# Minibinder design against the Enterobacterales DUF1453 domain-containing protein

Target, DUF1453 domain-containing protein: MDMAHFLRETPVWVWIMLAFLLRRGFAALYDREMAIGRLFLLPVLFLVWGTYGVITETELAGVSLTMMAAGLFAGTALGYRLWRSLPPLRNTDNPGMIIRAGTPLTLGLIVIAFSMKFTLTSALYLQPGLRSTTSFCMLFGGVTGLVDGIFWGGTLRLYLPWYSKR

Starting 72-residue minibinder: PEEERRRIRRRIRRRIRRPIYAPILAQILYDAKNGIIDKDEAFIQGYDILMADDDDDDEAFVEFFIKYLLIQ

Co-folded model of the target and the binder:
Amino acid sequence: MDMAHFLRETPVWVWIMLAFLLRRGFAALYDREMAIGRLFLLPVLFLVWGTYGVITETELAGVSLTMMAAGLFAGTALGYRLWRSLPPLRNTDNPGMIIRAGTPLTLGLIVIAFSMKFTLTSALYLQPGLRSTTSFCMLFGGVTGLVDGIFWGGTLRLYLPWYSKR
Amino acid sequence: PEEERRRIRRRIRRRIRRPIYAPILAQILYDAKNGIIDKDEAFIQGYDILMADDDDDDEAFVEFFIKYLLIQ
Repeated sequence: MDMAHFLRETPVWVWIMLAFLLRRGFAALYDREMAIGRLFLLPVLFLVWGTYGVITETELAGVSLTMMAAGLFAGTALGYRLWRSLPPLRNTDNPGMIIRAGTPLTLGLIVIAFSMKFTLTSALYLQPGLRSTTSFCMLFGGVTGLVDGIFWGGTLRLYLPWYSKR
Repeated sequence: PEEERRRIRRRIRRRIRRPIYAPILAQILYDAKNGIIDKDEAFIQGYDILMADDDDDDEAFVEFFIKYLLIQ
């Protein structure tokens, strides 16, 4: 079975989510005014989507979730460092609104996150027995957690200095 | 200042529209869960409602997606 069959059997909502995420990534290339709470949109989305994936795609969910937690911590540290060089959030005249500096990092991470989820899911499609293998469950959870953690770390890198200077 | 006015109008529009759309989106999810409409069609309908070209609502769409995952 090849990749073309997997692509044709992919549900429509996956492609709609790709379009949505790409729109967010392209919007992130430019400086933009947003509500402070919007910083957490993607980290929360990927957390929920990733947890759903671990629970539904792996048979050793305990192992996968443990590795996801570990990946989340490591990814948060990595993401915090990756966003270190970006300008801090800027205040505006509107209460509760901030200006977030443009960066290609958000788009790049979205592409990496989707590619990783798609690769892992395609591997399960080609070899369904992997879902009960300890090594794959650890990999699935760890990678999912790592990618989501990078989003959380990047968000915290912007949020925490802003909150302390309020 | 014209961009700021557009952002303010969008925020006000979302406050007015979300209570109108909430029961419609809930019915779409209920229909999809019970097999009345196809699940792919349900997601397309929710996307069309929430992500109109000039008035997309990212937060509401993410909430809709999360609820959509829960009915799978």

All structures and binding outcomes on this page were computed, not measured, and only experiments could confirm them.

## Step 1: aspartate 56 to glutamate, leucine 69 to asparagine

With both replacements in place, the binder plausibly bound the target much worse, by prediction. Binder Leu69, on helix 3, had packed on target Trp13, Trp49 and Tyr52; Asn69 kept only Tyr52, adding a backbone hydrogen bond there. Loop residue Glu56 held its salt bridge to target Arg23 but lost the one to Arg24. A polar side chain probably suits that aromatic patch poorly, though the pair was not separated. The starting design stayed the running best.

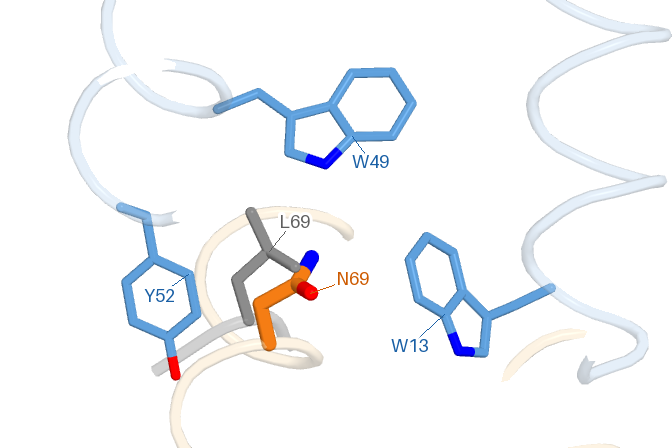
Leucine 69 to asparagine near target Trp13, Trp49 and Tyr52, with the old side chain in gray, the new one in orange and target residues in blue. In every panel, a dashed line is a polar contact in that particular model; only those that persist from model to model count as bonds in the text.

## Step 2: arginine 7 to tryptophan, tyrosine 68 to isoleucine

Judged against the running best, this pair conferred strongly diminished predicted binding. On helix 1, binder Arg7 had formed a salt bridge with target Glu33; Trp7 packed on Asn94 and Met97 instead. On helix 3, Tyr68 had packed on target Trp13, while Ile68 found no lasting partner. Losing a charge pair and an aromatic contact together may explain the drop. The running best was unchanged.

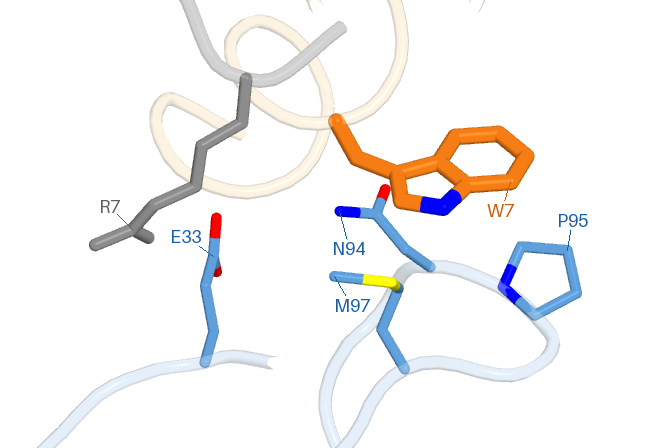
Arginine 7 to tryptophan, shown with target Glu33, Asn94, Pro95 and Met97.

## Step 3: glutamate 59 to tryptophan, phenylalanine 65 to leucine

With these two helix 3 replacements, the binder ended up binding worse in the prediction. Glu59 had paired its charge with target Arg38; Trp59 packed on Gly37, Phe40, Leu41 and Val44. Phe65 had filled a pocket lined by target Trp13, Met17, Leu45 and Trp49, and the smaller Leu65 reached only Trp13 and Met17. The lost charge pair and reduced bulk are both plausible causes. Neither replacement was kept.

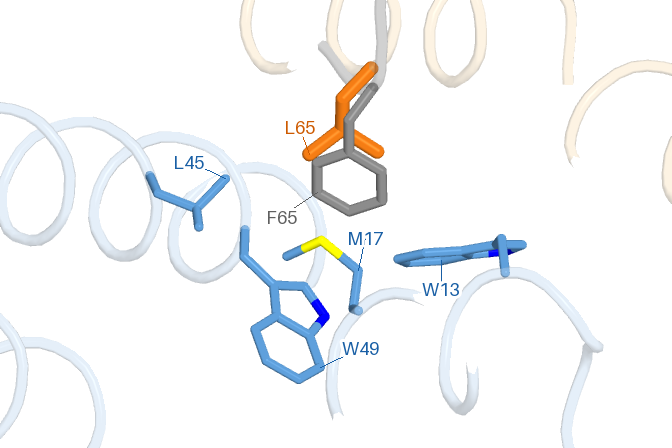
Phenylalanine 65 to leucine, shown with target Trp13, Met17, Leu45 and Trp49.

## Step 4: arginine 7 to asparagine, phenylalanine 65 to arginine

For the binder in complex with the target, this double variant was computed to be a strongly affinity-reducing change. The model could not place either new side chain reliably, so no new contacts can be described. What was at stake is clear: Arg7's salt bridge to target Glu33 and Phe65's place among Trp13, Met17, Leu45 and Trp49. A charged group probably fits that greasy pocket badly. The running best stood.

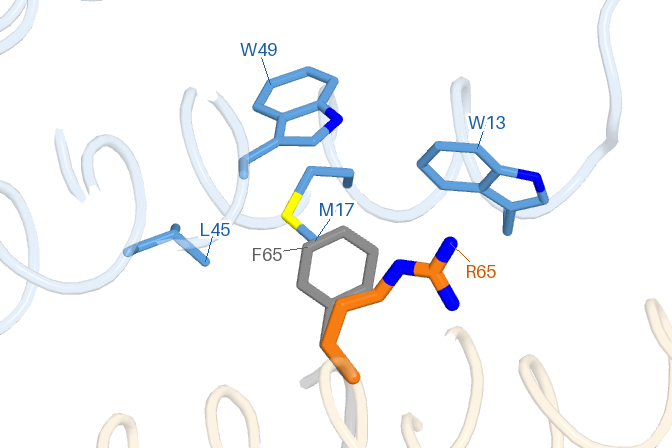
Phenylalanine 65 to arginine, shown with target Trp13, Met17, Leu45 and Trp49.

## Step 5: isoleucine 44 to histidine, phenylalanine 61 to methionine

Edited this way, the binder was predicted to bind the target much less strongly. Ile44, on helix 2, had packed on target Val12 and Ile16; His44 kept only Val12. Phe61, on helix 3, had covered Met17 and Phe20, and Met61 kept only Phe20. Binder Tyr47 also lost its hydrogen bond to target Arg23. Some new contacts formed nearby, but apparently did not compensate for the poorer hydrophobic packing. The running best remained as it was.

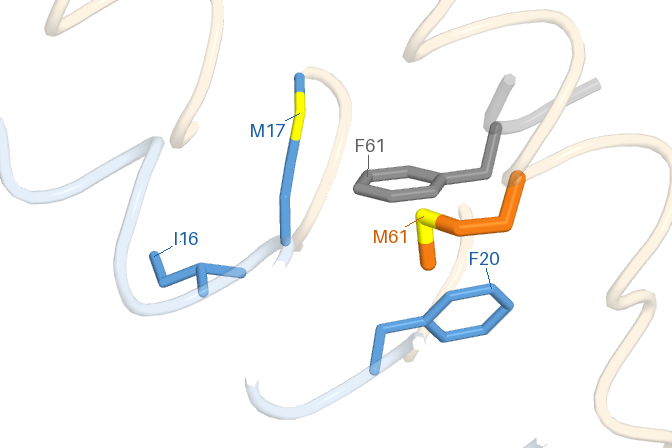
Phenylalanine 61 to methionine, shown with target Ile16, Met17 and Phe20.

## Step 6: isoleucine 44 to valine, tyrosine 68 to aspartate

For this binder, the two replacements together hindered predicted binding badly. Neither new side chain had a dependable modelled position. Before the change, Ile44 packed on target Val12 and Ile16, and Tyr68 on Trp13. Valine is only slightly smaller than isoleucine, whereas aspartate puts a charge where an aromatic ring had met Trp13, so the second replacement is the likelier culprit, though this was not isolated. Neither was carried forward.

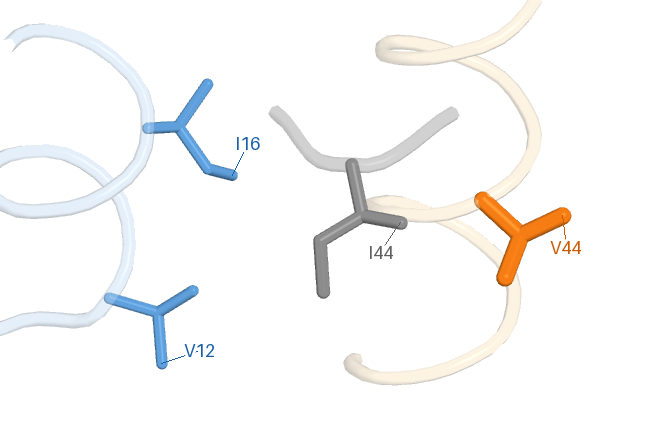
Isoleucine 44 to valine, laid onto the earlier design's pose, with target Val12 and Ile16.

## Step 7: isoleucine 44 to threonine, aspartate 58 to phenylalanine

With this pair in place, the binder plausibly bound the target worse, according to the prediction. Thr44 made only faint contact with target Val12 and Ile16. At the start of helix 3, Asp58 had formed salt bridges with target Arg24 and Arg38; Phe58 still packed on both, and on Phe20, Leu41 and Leu42, but could not pair with their charges. That loss may have outweighed the added surface. The running best was kept.

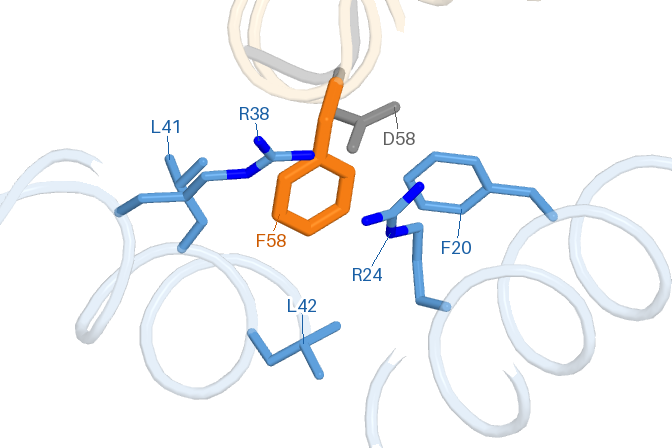
Aspartate 58 to phenylalanine, shown with target Phe20, Arg24, Arg38, Leu41 and Leu42.

## Step 8: glutamate 59 to asparagine, tyrosine 68 to histidine

Judged against the running best, these replacements conferred much weaker predicted binding. Uncharged Asn59 lost Glu59's salt bridge and touched target Arg38 and Leu41 only lightly. His68 still packed on target Trp13, as Tyr68 had. The missing negative charge opposite Arg38 is one likely reason, but the histidine's share is unknown. Both were dropped.

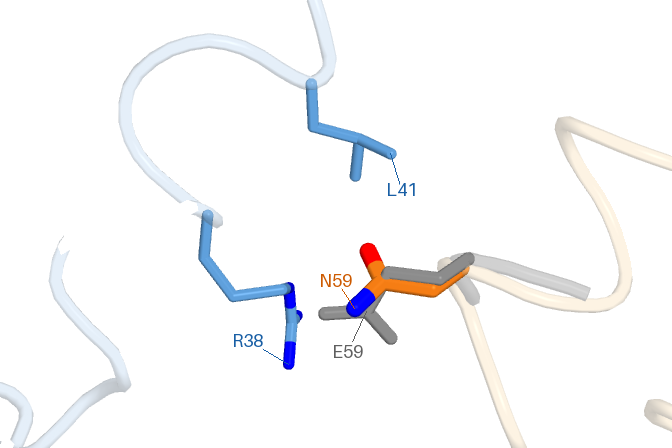
Glutamate 59 to asparagine, shown with target Arg38 and Leu41.

## Step 9: aspartate 58 to threonine, isoleucine 66 to leucine

With this pair, the binder ended up binding about as well as before, by prediction. Thr58 replaced Asp58's salt bridges with a hydrogen bond to target Arg38 and still packed on Phe20. On helix 3, Leu66 kept Ile66's contact with target Val48 and added Leu45. The extra hydrophobic contact may have offset the lost charge pairing. With no gain, the running best stayed put.

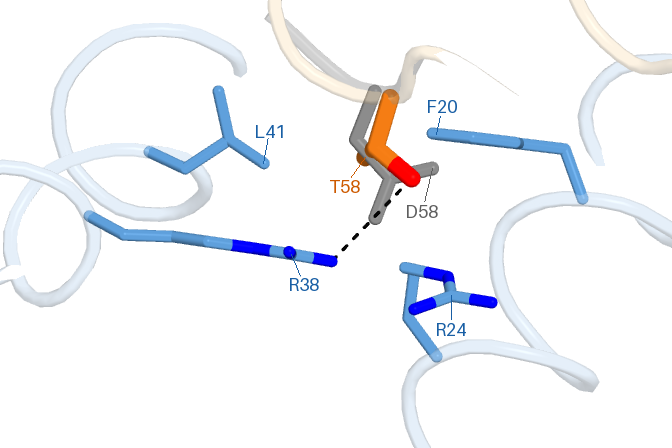
Aspartate 58 to threonine, shown with target Phe20, Arg24, Arg38 and Leu41.

## Step 10: phenylalanine 43 to leucine, leucine 69 to lysine

For the complex, this double variant was modelled as a strongly affinity-reducing change. Helix 2's Phe43 had packed on target Trp13, Ile16 and Met17; Leu43 kept the first two. Lys69 retained only a weak touch on Trp13, losing Trp49 and Tyr52. A charged chain probably suits this aromatic patch less well than leucine did. Neither replacement was carried forward.

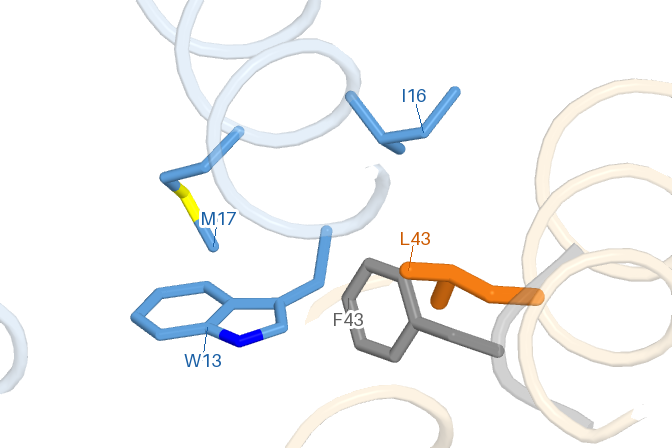
Phenylalanine 43 to leucine, shown with target Trp13, Ile16 and Met17.

## Step 11: arginine 7 to histidine, phenylalanine 43 to methionine

Edited this way, the binder was predicted to bind the target more strongly. His7 still packed on target Glu33, without the salt bridge, and Met43 kept Trp13 and Ile16 but not Met17. Direct contacts therefore do not explain the gain. Elsewhere, binder Asp40 gained a hydrogen bond to the backbone of target Val12, and Tyr47 packed on Phe20, which may have helped. Both replacements entered the running best.

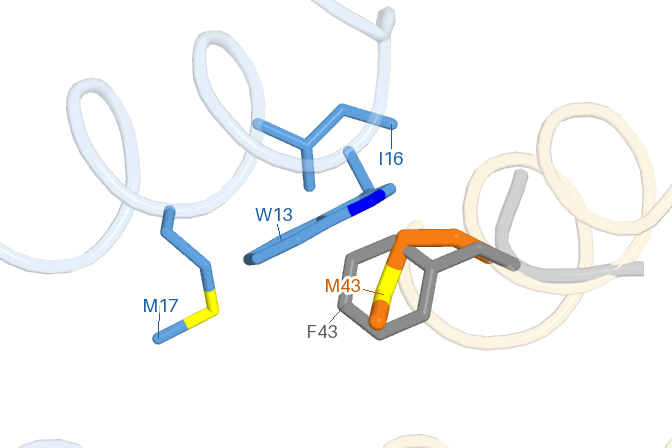
Phenylalanine 43 to methionine, shown with target Trp13, Ile16 and Met17.

## Step 12: methionine 43 to glutamine, leucine 69 to methionine

For this binder, the pair hindered predicted binding severely. Gln43 still packed on target Trp13 and Ile16, but offered a polar side chain to a hydrophobic surface. Met69 gained Trp13 and lost Trp49. Asp40's hydrogen bond to the Val12 backbone also disappeared. The polarity at 43 is a plausible cause, not a proven one. The running best kept Met43 and Leu69.

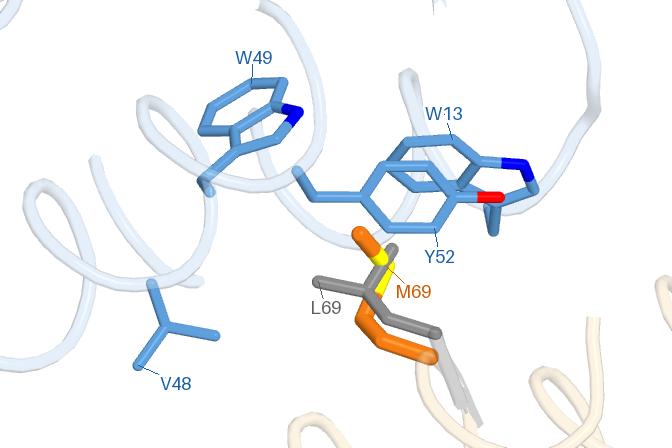
Leucine 69 to methionine, shown with target Trp13, Val48, Trp49 and Tyr52.

## Step 13: aspartate 40 to tyrosine, aspartate 56 to asparagine

With both in place, the binder plausibly bound the target far worse, by prediction. On helix 2, Tyr40 lost Asp40's hydrogen bond to the Val12 backbone and barely met that residue. Asn56, lacking a charge, gave up the salt bridges to target Arg23 and Arg24. Losing these polar interactions together probably hurt. Neither was kept.

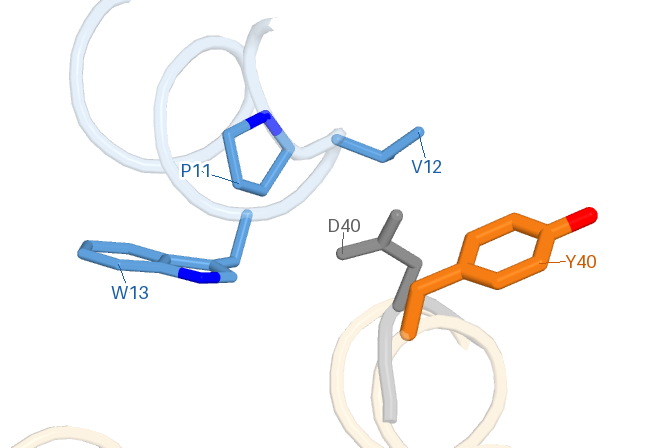
Aspartate 40 to tyrosine, shown with target Pro11, Val12 and Trp13.

## Step 14: proline 1 to glycine, tyrosine 68 to tryptophan

Judged against the running best, this pair conferred improved predicted binding. Residue 1, in the loop at the chain's start, had no lasting target contact before or after. Trp68 packed on target Trp13 as Tyr68 had, with a larger aromatic surface that may account for the gain. Asp40 also gained a hydrogen bond to the Trp13 backbone, and Met43 reached Met17. Both replacements joined the running best.

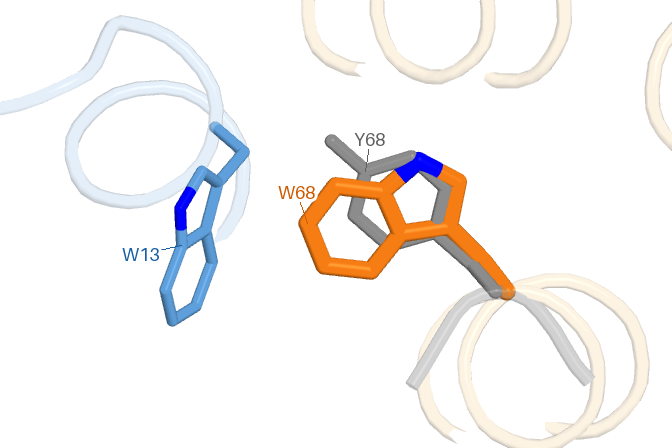
Tyrosine 68 to tryptophan, shown with target Trp13.

## Step 15: glutamate 4 to proline, isoleucine 44 to methionine

With these replacements, the binder ended up binding about as well as before, in the model's estimate. On helix 1, Glu4 had only brushed target Glu33, and Pro4 only brushed Asn94. Met44 kept Ile16 but lost Val12. Methionine remains hydrophobic, which may be why little changed. The running best was left alone.

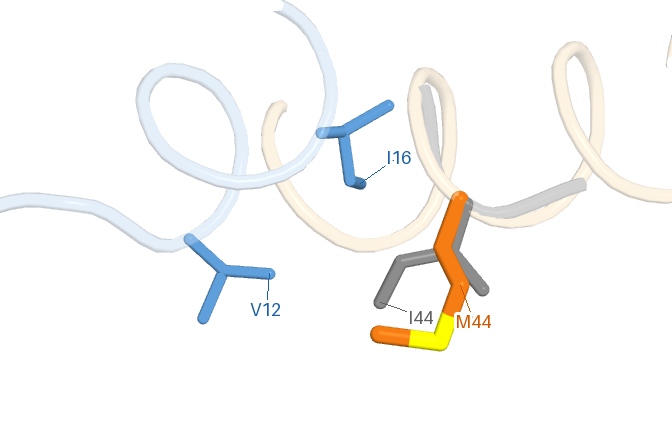
Isoleucine 44 to methionine, shown with target Val12 and Ile16.

## Step 16: aspartate 58 to proline, glutamate 59 to aspartate

For the complex, this double variant was a predicted affinity-neutral change. Pro58 lost the salt bridges to target Arg24 and Arg38 but still packed on both and on Phe20. Asp59 preserved Glu59's salt bridge with Arg38, which may have cushioned the loss. Neither replacement was adopted.

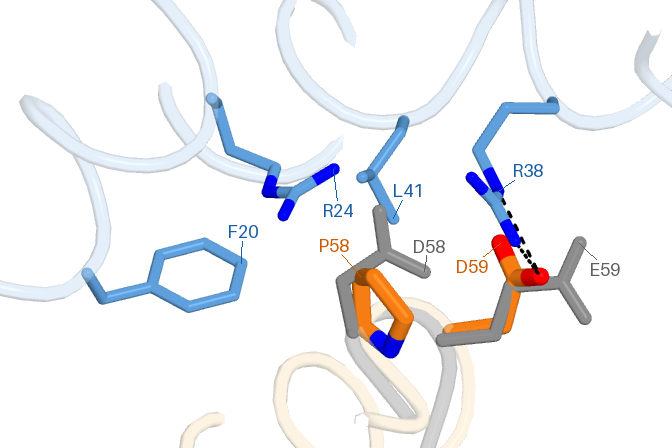
Aspartate 58 to proline and glutamate 59 to aspartate, shown with target Phe20, Arg24, Arg38 and Leu41.

## The final design

The overall best was the design from step 14, carrying His7, Met43, Gly1 and Trp68. It was predicted to bind far better than the starting design.

Final minibinder: GEEERRHIRRRIRRRIRRPIYAPILAQILYDAKNGIIDKDEAMIQGYDILMADDDDDDEAFVEFFIKWLLIQ

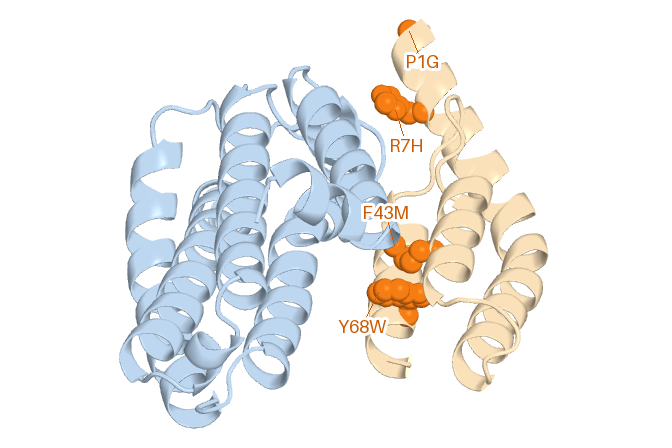
The whole final complex, with the target in pale blue, the binder in pale orange and the side chains changed from the start as orange spheres.

## What this target wants from a binder

The predictions favor a hydrophobic core flanked by acidic residues. Phe65 should stay large and aromatic among target Trp13, Met17, Leu45 and Trp49; leucine and arginine there both came in losing pairs. Leu69 is best left alone, since asparagine, lysine and methionine all accompanied large losses. At 68, tryptophan is favored against Trp13, while isoleucine, aspartate and histidine appeared in losing pairs. Position 43 suits methionine, and position 44 a hydrophobic chain such as isoleucine or methionine.

Around target Arg23, Arg24 and Arg38, acidic side chains are the safer choice. Position 59 tolerated aspartate, but tryptophan and asparagine came with losses. Asp56 is worth keeping, as is Asp40 for its backbone hydrogen bonds. Position 58 is more forgiving: threonine and proline were neutral in their pairs, though phenylalanine came with a loss. At position 7, histidine was part of a gain, so the salt bridge to Glu33 seems dispensable.

Avoid polar or charged groups in the hydrophobic core, and avoid removing negative charge beside the arginines without a replacement contact. Because every step changed two residues, these single-position lessons remain tentative.